The starting design is a 72-residue minibinder that lies against its target, molybdopterin adenylyltransferase, mainly through its second strand and second helix. All structures and outcomes here are computed predictions, and none has been tested experimentally.

Target sequence: MKIGVVTVSDRASRGEYEDLSGPAIEAWLKNAIVTPYETVKRVIPDGMASVRDTLIALCDDEACDLILTTGGTGPSPRDETTEAMHAVLHKELPGFGELMRRVSLEQTPTAILSRQTAGSRGKSFILNLPGKPASIAMTLQAVFPAIPYCLDLIGAGRIETDPAVVKAHRPG

Starting design: SDEELEEIVEEVMEILEEAKKEGKKALLAIVKFEYDGKKYKLVLFVSFDDFEDEEEARRFIRIYVRNIVRNN

The predicted pose of the binder on its target:
Amino acid sequence: MKIGVVTVSDRASRGEYEDLSGPAIEAWLKNAIVTPYETVKRVIPDGMASVRDTLIALCDDEACDLILTTGGTGPSPRDETTEAMHAVLHKELPGFGELMRRVSLEQTPTAILSRQTAGSRGKSFILNLPGKPASIAMTLQAVFPAIPYCLDLIGAGRIETDPAVVKAHRPG
Amino acid sequence: SDEELEEIVEEVMEILEEAKKEGKKALLAIVKFEYDGKKYKLVLFVSFDDFEDEEEARRFIRIYVRNIVRNN
Repeated sequence: MKIGVVTVSDRASRGEYEDLSGPAIEAWLKNAIVTPYETVKRVIPDGMASVRDTLIALCDDEACDLILTTGGTGPSPRDETTEAMHAVLHKELPGFGELMRRVSLEQTPTAILSRQTAGSRGKSFILNLPGKPASIAMTLQAVFPAIPYCLDLIGAGRIETDPAVVKAHRPG
Repeated sequence: SDEELEEIVEEVMEILEEAKKEGKKALLAIVKFEYDGKKYKLVLFVSFDDFEDEEEARRFIRIYVRNIVRNN
């Protein structure tokens, strides 16, 4: 089991501030997943080419089973993660973005601006997460129940979870 | 119950407020709680810049706890 964690931020990639979003992803995974796994971390600049090339390498070269990104899914000019996703994905699963947005809208009306999505490339599953550390845990909590079964269906590695944190749903 | 939910929310808010009083910029906390006879773990990683005020943080925690118990 190999999990990619990608922070997409011009400022974080240049060292202009401390990335707390990547660590938030890692902390949640460490407590939620009981299956042994290794992490591949990336902190990269915004932009289509940067995100596209990183995702392709994590899928095709590193053979990550799961890839979690944070950053670049808003409407700003430098926000091109969603465009990169459309270039990389073989199959889009937009229900993940829909559910994360639904949960986030209960807290803030600006969640409507998010262009988060998810999908598969070969045997890799890619999910976009929000940028704020607190929002990462809340949205992962909402969508992670479906992720282990999704990995089974695409022929990726198997994930088992701690049910006290999150219960994976596998229909019989 | 709604009463159990609000007790859990208040417990988490106390942890957040204590860490903020200590001058911390961010918090990683694992909060164990019981709801309807089942045991749960809340994994919380927050930057205190994530919330504008106490009511925003409280609303966030309530949503998060609800998602935990509904999904399990």

On the binder's second strand, Lys41 and Phe45 form backbone hydrogen bonds with target Ala164 and Ala134, respectively. Lys41 also makes a salt bridge with target Asp162, while Val43 and Phe45 cover the target helix bearing Pro23, Ala24, Trp28 and Asn31. In the following binder loop, Asp50 hydrogen-bonds to the backbone of target Ala134. The binder's second helix sets Phe60, Ile63 and Tyr64 around target Met138.

Each mutant is compared with the reference, the best design so far, which is initially this one.

## A26I

With A26I, predicted affinity is about unchanged. On the first strand, isoleucine rests against target Leu20, which alanine only grazes. This hydrophobic gain may be offset elsewhere, as binder Val43 leaves target Val165 and binder Phe60 leaves target Gln107. The mutation is not kept.

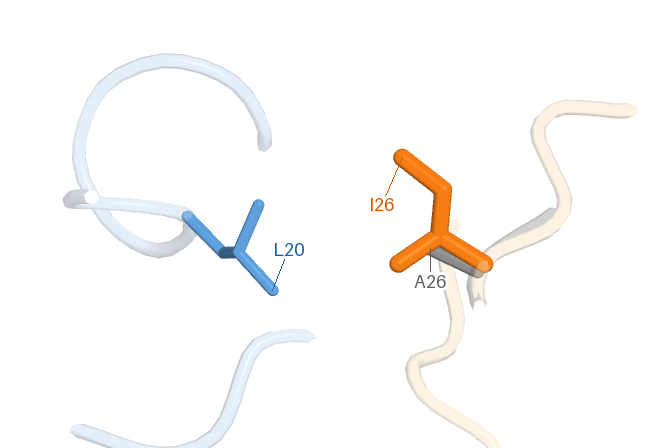
A26I beside target Leu20, with the old side chain in gray, the new one in orange and the target in blue. In every panel, a dashed line is a polar contact in that particular model; some don't hold up in repeat predictions, and the text doesn't count them.

## S47F

The S47F mutant is predicted to bind worse. The new ring on the second strand reaches target Leu20 and Pro133, but binder Phe45 loses Pro133, and binder Asp50 loses its hold on target Ala134. The added bulk seems to displace more useful contacts.

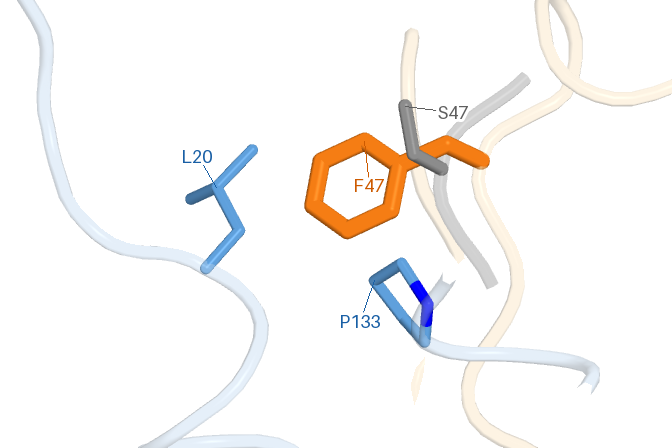
S47F with target Leu20 and Pro133.

## Y40R+D50A+N71E

Predicted affinity falls sharply with Y40R+D50A+N71E. Arg40, on the second strand, gains a hydrogen bond to the backbone of target Ala164. However, Ala50 cannot keep aspartate's bond to target Ala134, and Glu71 loses the bond to target Gln141. The backbone link between binder Phe45 and target Ala134 also disappears, so the losses plausibly outweigh the gain.

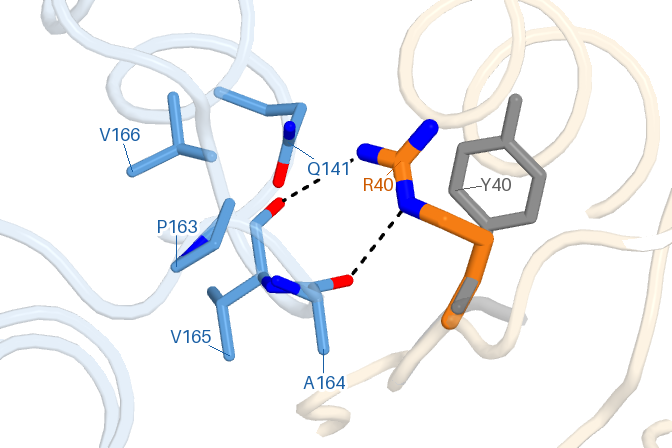
Y40R with target Gln141 and the loop from Pro163 to Val166.

## K39R+K41A+D50L

K39R+K41A+D50L is computed to be strongly unfavorable. The mutant cannot be placed reliably on the target, so its contacts are unknown. Chemically, Ala41 cannot form the salt bridge to target Asp162, nor Leu50 the side-chain hydrogen bond to target Ala134, but no single mutation can be blamed.

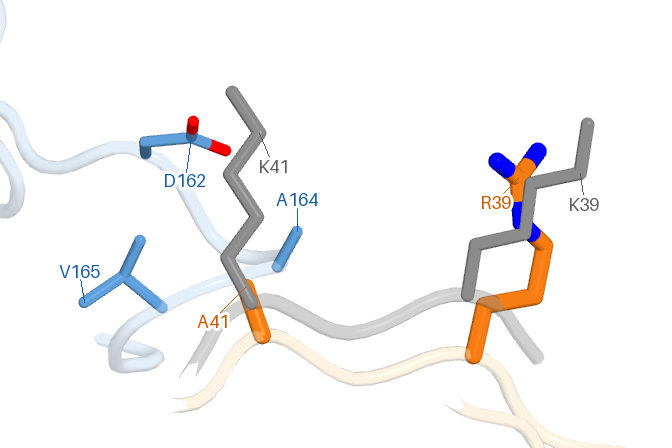
K41A and K39R with target Asp162, Ala164 and Val165.

## F60R+I63E+N71L

Changing the second helix by F60R+I63E+N71L lowers predicted affinity. Arg60 still touches target Met138, but Glu63 gives up isoleucine's packing against target Glu106, Gln107 and Met138. Charged side chains may be poor covers for this methionine. Leu71 exchanges the bond to target Gln141 for one from its own backbone to target His169, and binder Phe45 and Asp50 lose their hydrogen bonds to target Ala134.

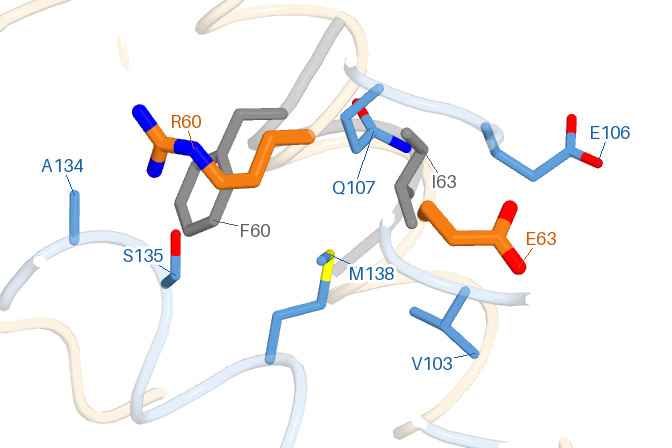
F60R and I63E near target Glu106, Gln107, Ala134 and Met138.

## N67D

N67D is computed to be roughly neutral, and the reference stays. Both side chains only brush target Val103 from the second helix. A salt bridge appears between binder Arg66 and target Glu106, but some packing is lost, including that of binder Tyr64 on target Met138, and these shifts may cancel.

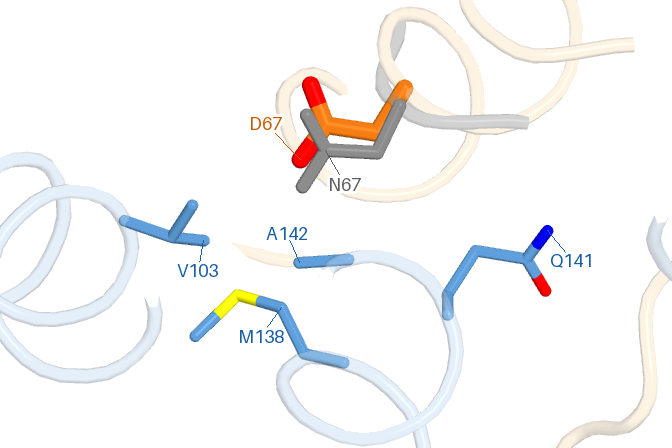
N67D with target Val103, Met138, Gln141 and Ala142.

## Y40S+K41L+F51R

The Y40S+K41L+F51R mutant is predicted to bind far worse. No dependable arrangement of the complex emerges, so contacts cannot explain the result. In the reference, binder Tyr40 and Phe51 hardly meet the target, which makes the loss of Lys41 a suspect, although removing two aromatic residues could also disturb the binder's fold.

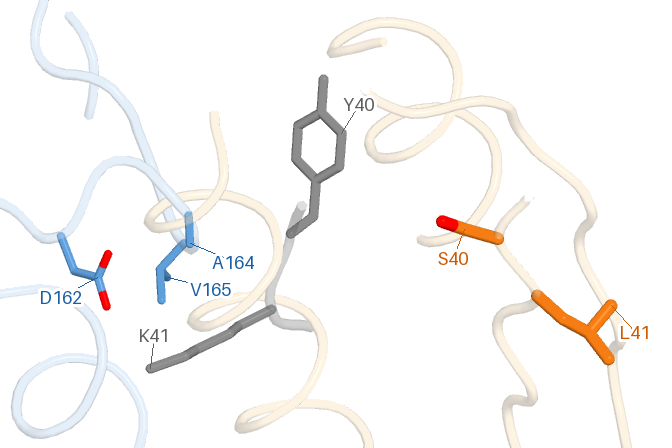
K41L and Y40S, overlaid on the reference pose, with target Asp162, Ala164 and Val165.

## I68Y

Predicted affinity falls with I68Y. On the second helix, tyrosine keeps the contact with target Gln141 and adds hydrogen bonds to the backbone of target Ala164 and Val165. Meanwhile, binder Lys41 trades target Asp162 for Asn31, and binder Asn71 loses its bond to target Gln141. Accommodating the larger ring may cost more than its new bonds return.

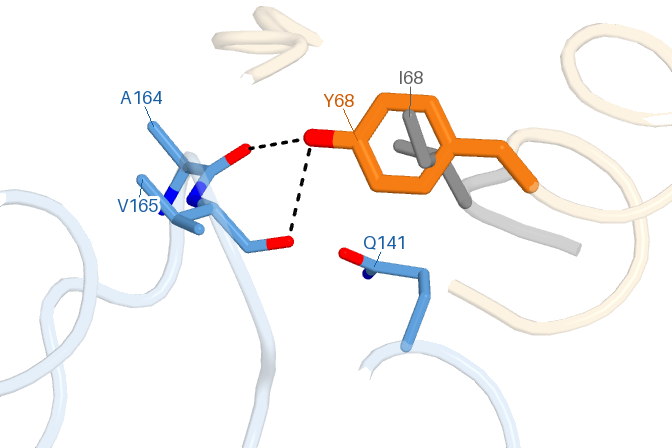
I68Y with target Gln141, Ala164 and Val165.

## I30Y+Y64F+N71M

The combination I30Y+Y64F+N71M is computed to be unfavorable. Tyr30, on the first strand, meets target Asn31 as isoleucine does, and Phe64 retains the contacts with target Ala137, Met138 and Gln141. Met71 replaces a hydrogen bond to target Gln141 with packing against target Ala142. That exchange is a possible cause, but this mutant does not separate the three mutations.

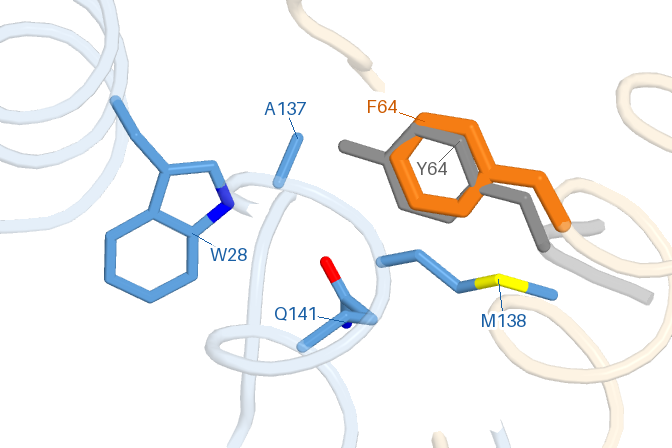
Y64F with target Trp28, Ala137, Met138 and Gln141.

## N72I

N72I leaves predicted affinity about where it was and is not adopted. The binder's last residue loses its hydrogen bond to the backbone of target Lys167 and finds no lasting replacement. Chain ends are often mobile, which may be why this bond counts for little.

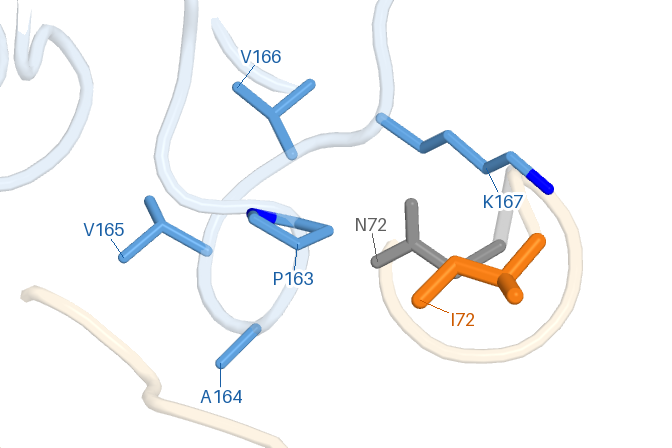
N72I beside the target loop from Pro163 to Lys167.

## Y64Q

Y64Q brings a large fall in predicted affinity. Tyrosine spans target Ala137, Met138 and Gln141 from the second helix, whereas glutamine keeps only Met138. A flexible, polar amide appears to be a poor substitute for a broad ring on this surface.

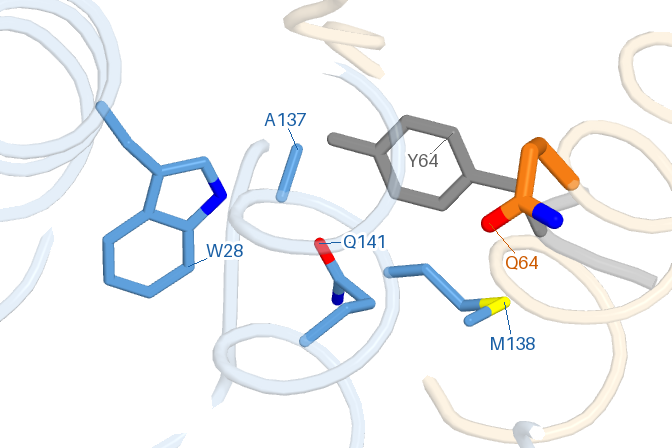
Y64Q with target Trp28, Ala137, Met138 and Gln141.

## Y64S

The Y64S mutant is predicted to bind worse. Serine scarcely reaches target Met138 and loses Ala137 and Gln141, again suggesting that the ring matters. The penalty is milder than with glutamine, so lost packing is not the whole explanation. New contacts from binder Ile68 and Asn72 to target Val165 may partly compensate.

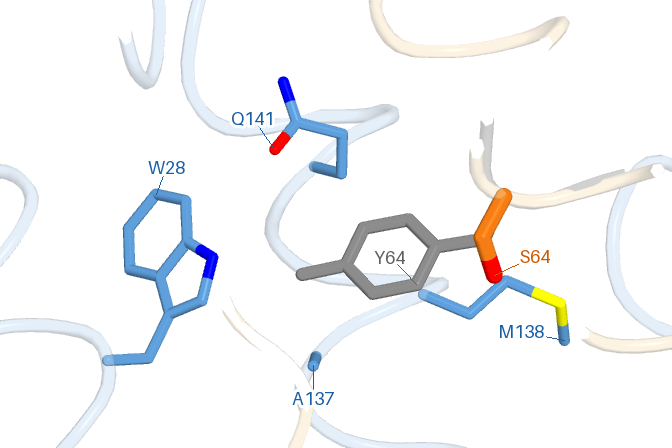
Y64S with target Trp28, Ala137, Met138 and Gln141.

## Y64F

With Y64F alone, predicted affinity rises, and this mutant becomes the reference. Phenylalanine covers the same target residues, Ala137, Met138 and Gln141, so the site seems to suit a ring with no hydroxyl to shield from water. The gain comes even though binder Lys41 loses its salt bridge and binder Asn71 its hydrogen bond. It also suggests that the earlier triple mutant suffers from I30Y, N71M or the combination.

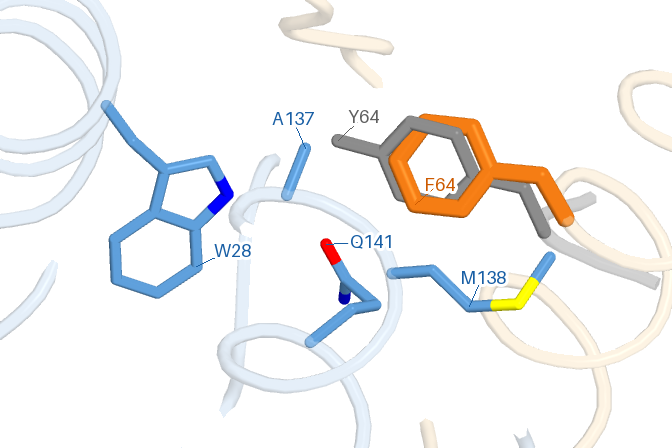
Y64F alone, with target Trp28, Ala137, Met138 and Gln141.

## I30P+F60Y+F64Y

Against the new reference, I30P+F60Y+F64Y is computed to be highly unfavorable. Tyr60 adds a hydrogen bond to the backbone of target Ala134 but stops packing against target Gln107. Tyr64 reverses the preceding mutation and here misses target Met138. Pro30 makes no lasting target contact and, lacking a backbone NH, may disrupt the binder's first strand.

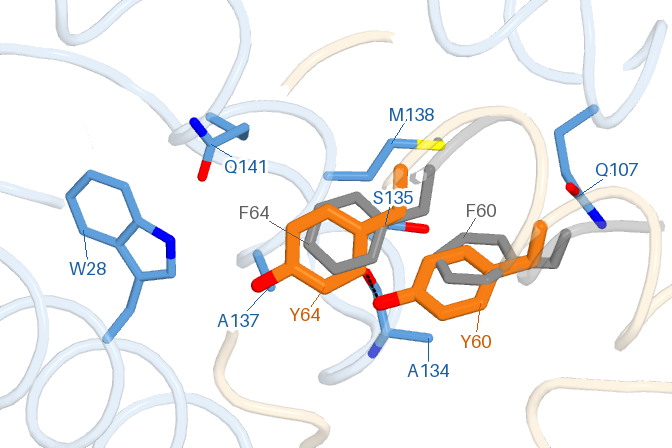
F60Y and F64Y near target Gln107, Ala134, Ala137, Met138 and Gln141.

## A29I+D50E+I63N

The A29I+D50E+I63N mutant is predicted to bind better, and all three mutations join Y64F in the reference. Glu50, one methylene longer than aspartate, keeps the hydrogen bond to target Ala134 while also lying against target Lys132 and Pro133. Asn63 trades hydrophobic packing for a hydrogen bond to the backbone of target Glu106, and binder Arg59 loses its bond to target Gln107. Ile29, on the first strand, has no persistent target contact, so any effect is probably within the binder. The credit cannot be divided among them.

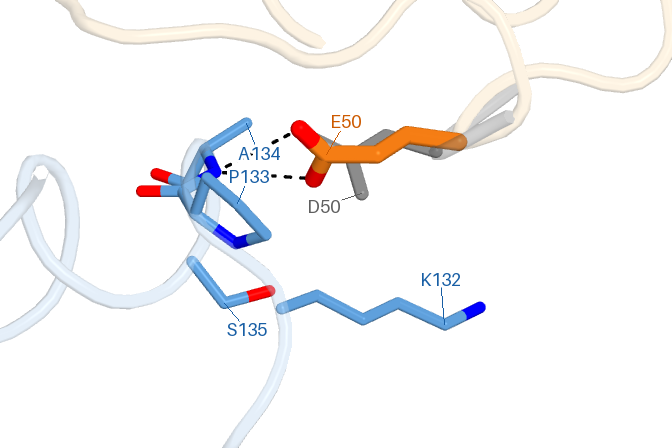
D50E with target Lys132, Pro133, Ala134 and Ser135.

## R59N

R59N makes little difference to predicted affinity and is not carried forward. In this reference, Arg59 on the second helix only skims target Gln107, and asparagine is similarly marginal beside target Glu106 and Gln107. There seems to be little to lose here.

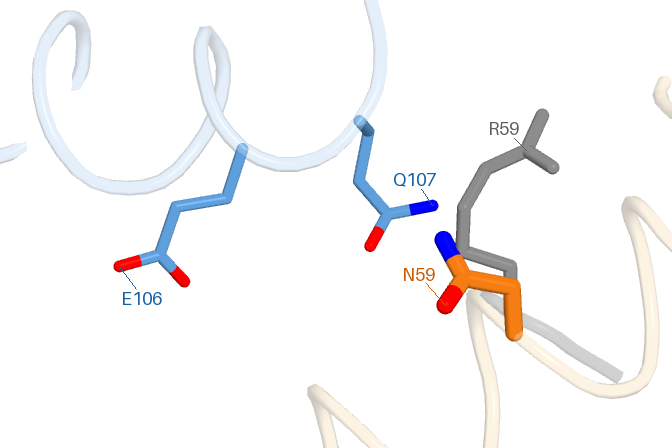
R59N with target Glu106 and Gln107.

## I30A+F45D+N71L

For I30A+F45D+N71L, predicted affinity falls steeply. Asp45 keeps the backbone bond to target Ala134 but loses target Pro23 and puts a charge against nonpolar target Ala24 and Pro133, probably at a cost in desolvation. Leu71 swaps the hydrogen bond to target Gln141, present again in this reference, for contact with target Ala142. Ala30, like isoleucine, only grazes target Asn31. F45D is the likeliest cause, though it is not tested alone.

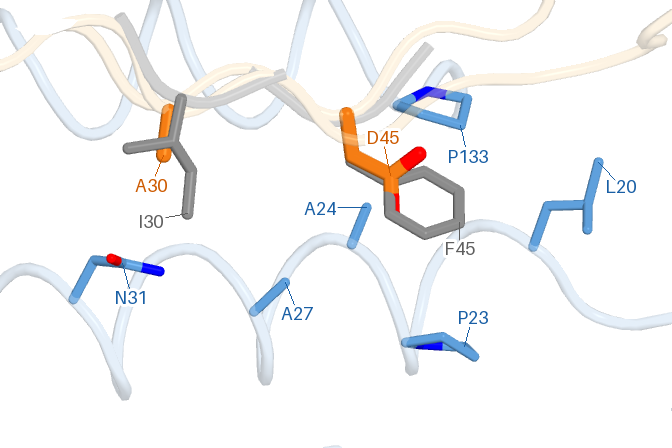
F45D and I30A near target Pro23, Ala24, Asn31 and Pro133.

## The resulting design

The best design overall is A29I+D50E+I63N+Y64F, which is predicted to bind better than the start and has a confidently modelled interface.

Final design: SDEELEEIVEEVMEILEEAKKEGKKALLIIVKFEYDGKKYKLVLFVSFDEFEDEEEARRFIRNFVRNIVRNN

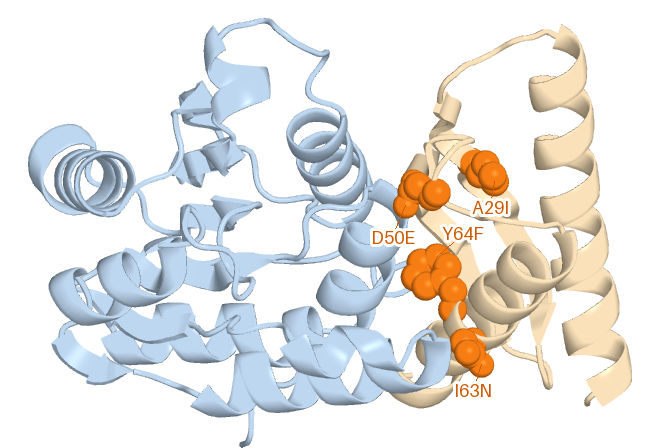
The final complex, with the target in pale blue, the binder in pale orange and the side chains that differ from the start as orange spheres.

For this target, the predictions favor a binder strand held by backbone hydrogen bonds from positions 41 and 45 to target Ala164 and Ala134, with hydrophobic Val43 and Phe45 against the target helix running through Pro23 and Trp28. Lysine remains the safest choice at 41, although its salt bridge appears dispensable. On the binder's helix, they favor Phe60 and Phe64 around target Met138. The evidence is clearest at 64, where phenylalanine outranks tyrosine, and tyrosine outranks serine and glutamine.

Around this core, the favored design uses polar side chains to reach the target's backbone: binder Glu50 to Ala134, Asn63 to Glu106 and Asn71 to Gln141, though the support comes from combined mutations. The predictions argue against phenylalanine at binder position 47 and tyrosine at 68, which add contacts while disrupting others. Less certainly, they also discourage charge at 45 or 60, proline in the first strand, and nonpolar replacements at 41, 50 or 71.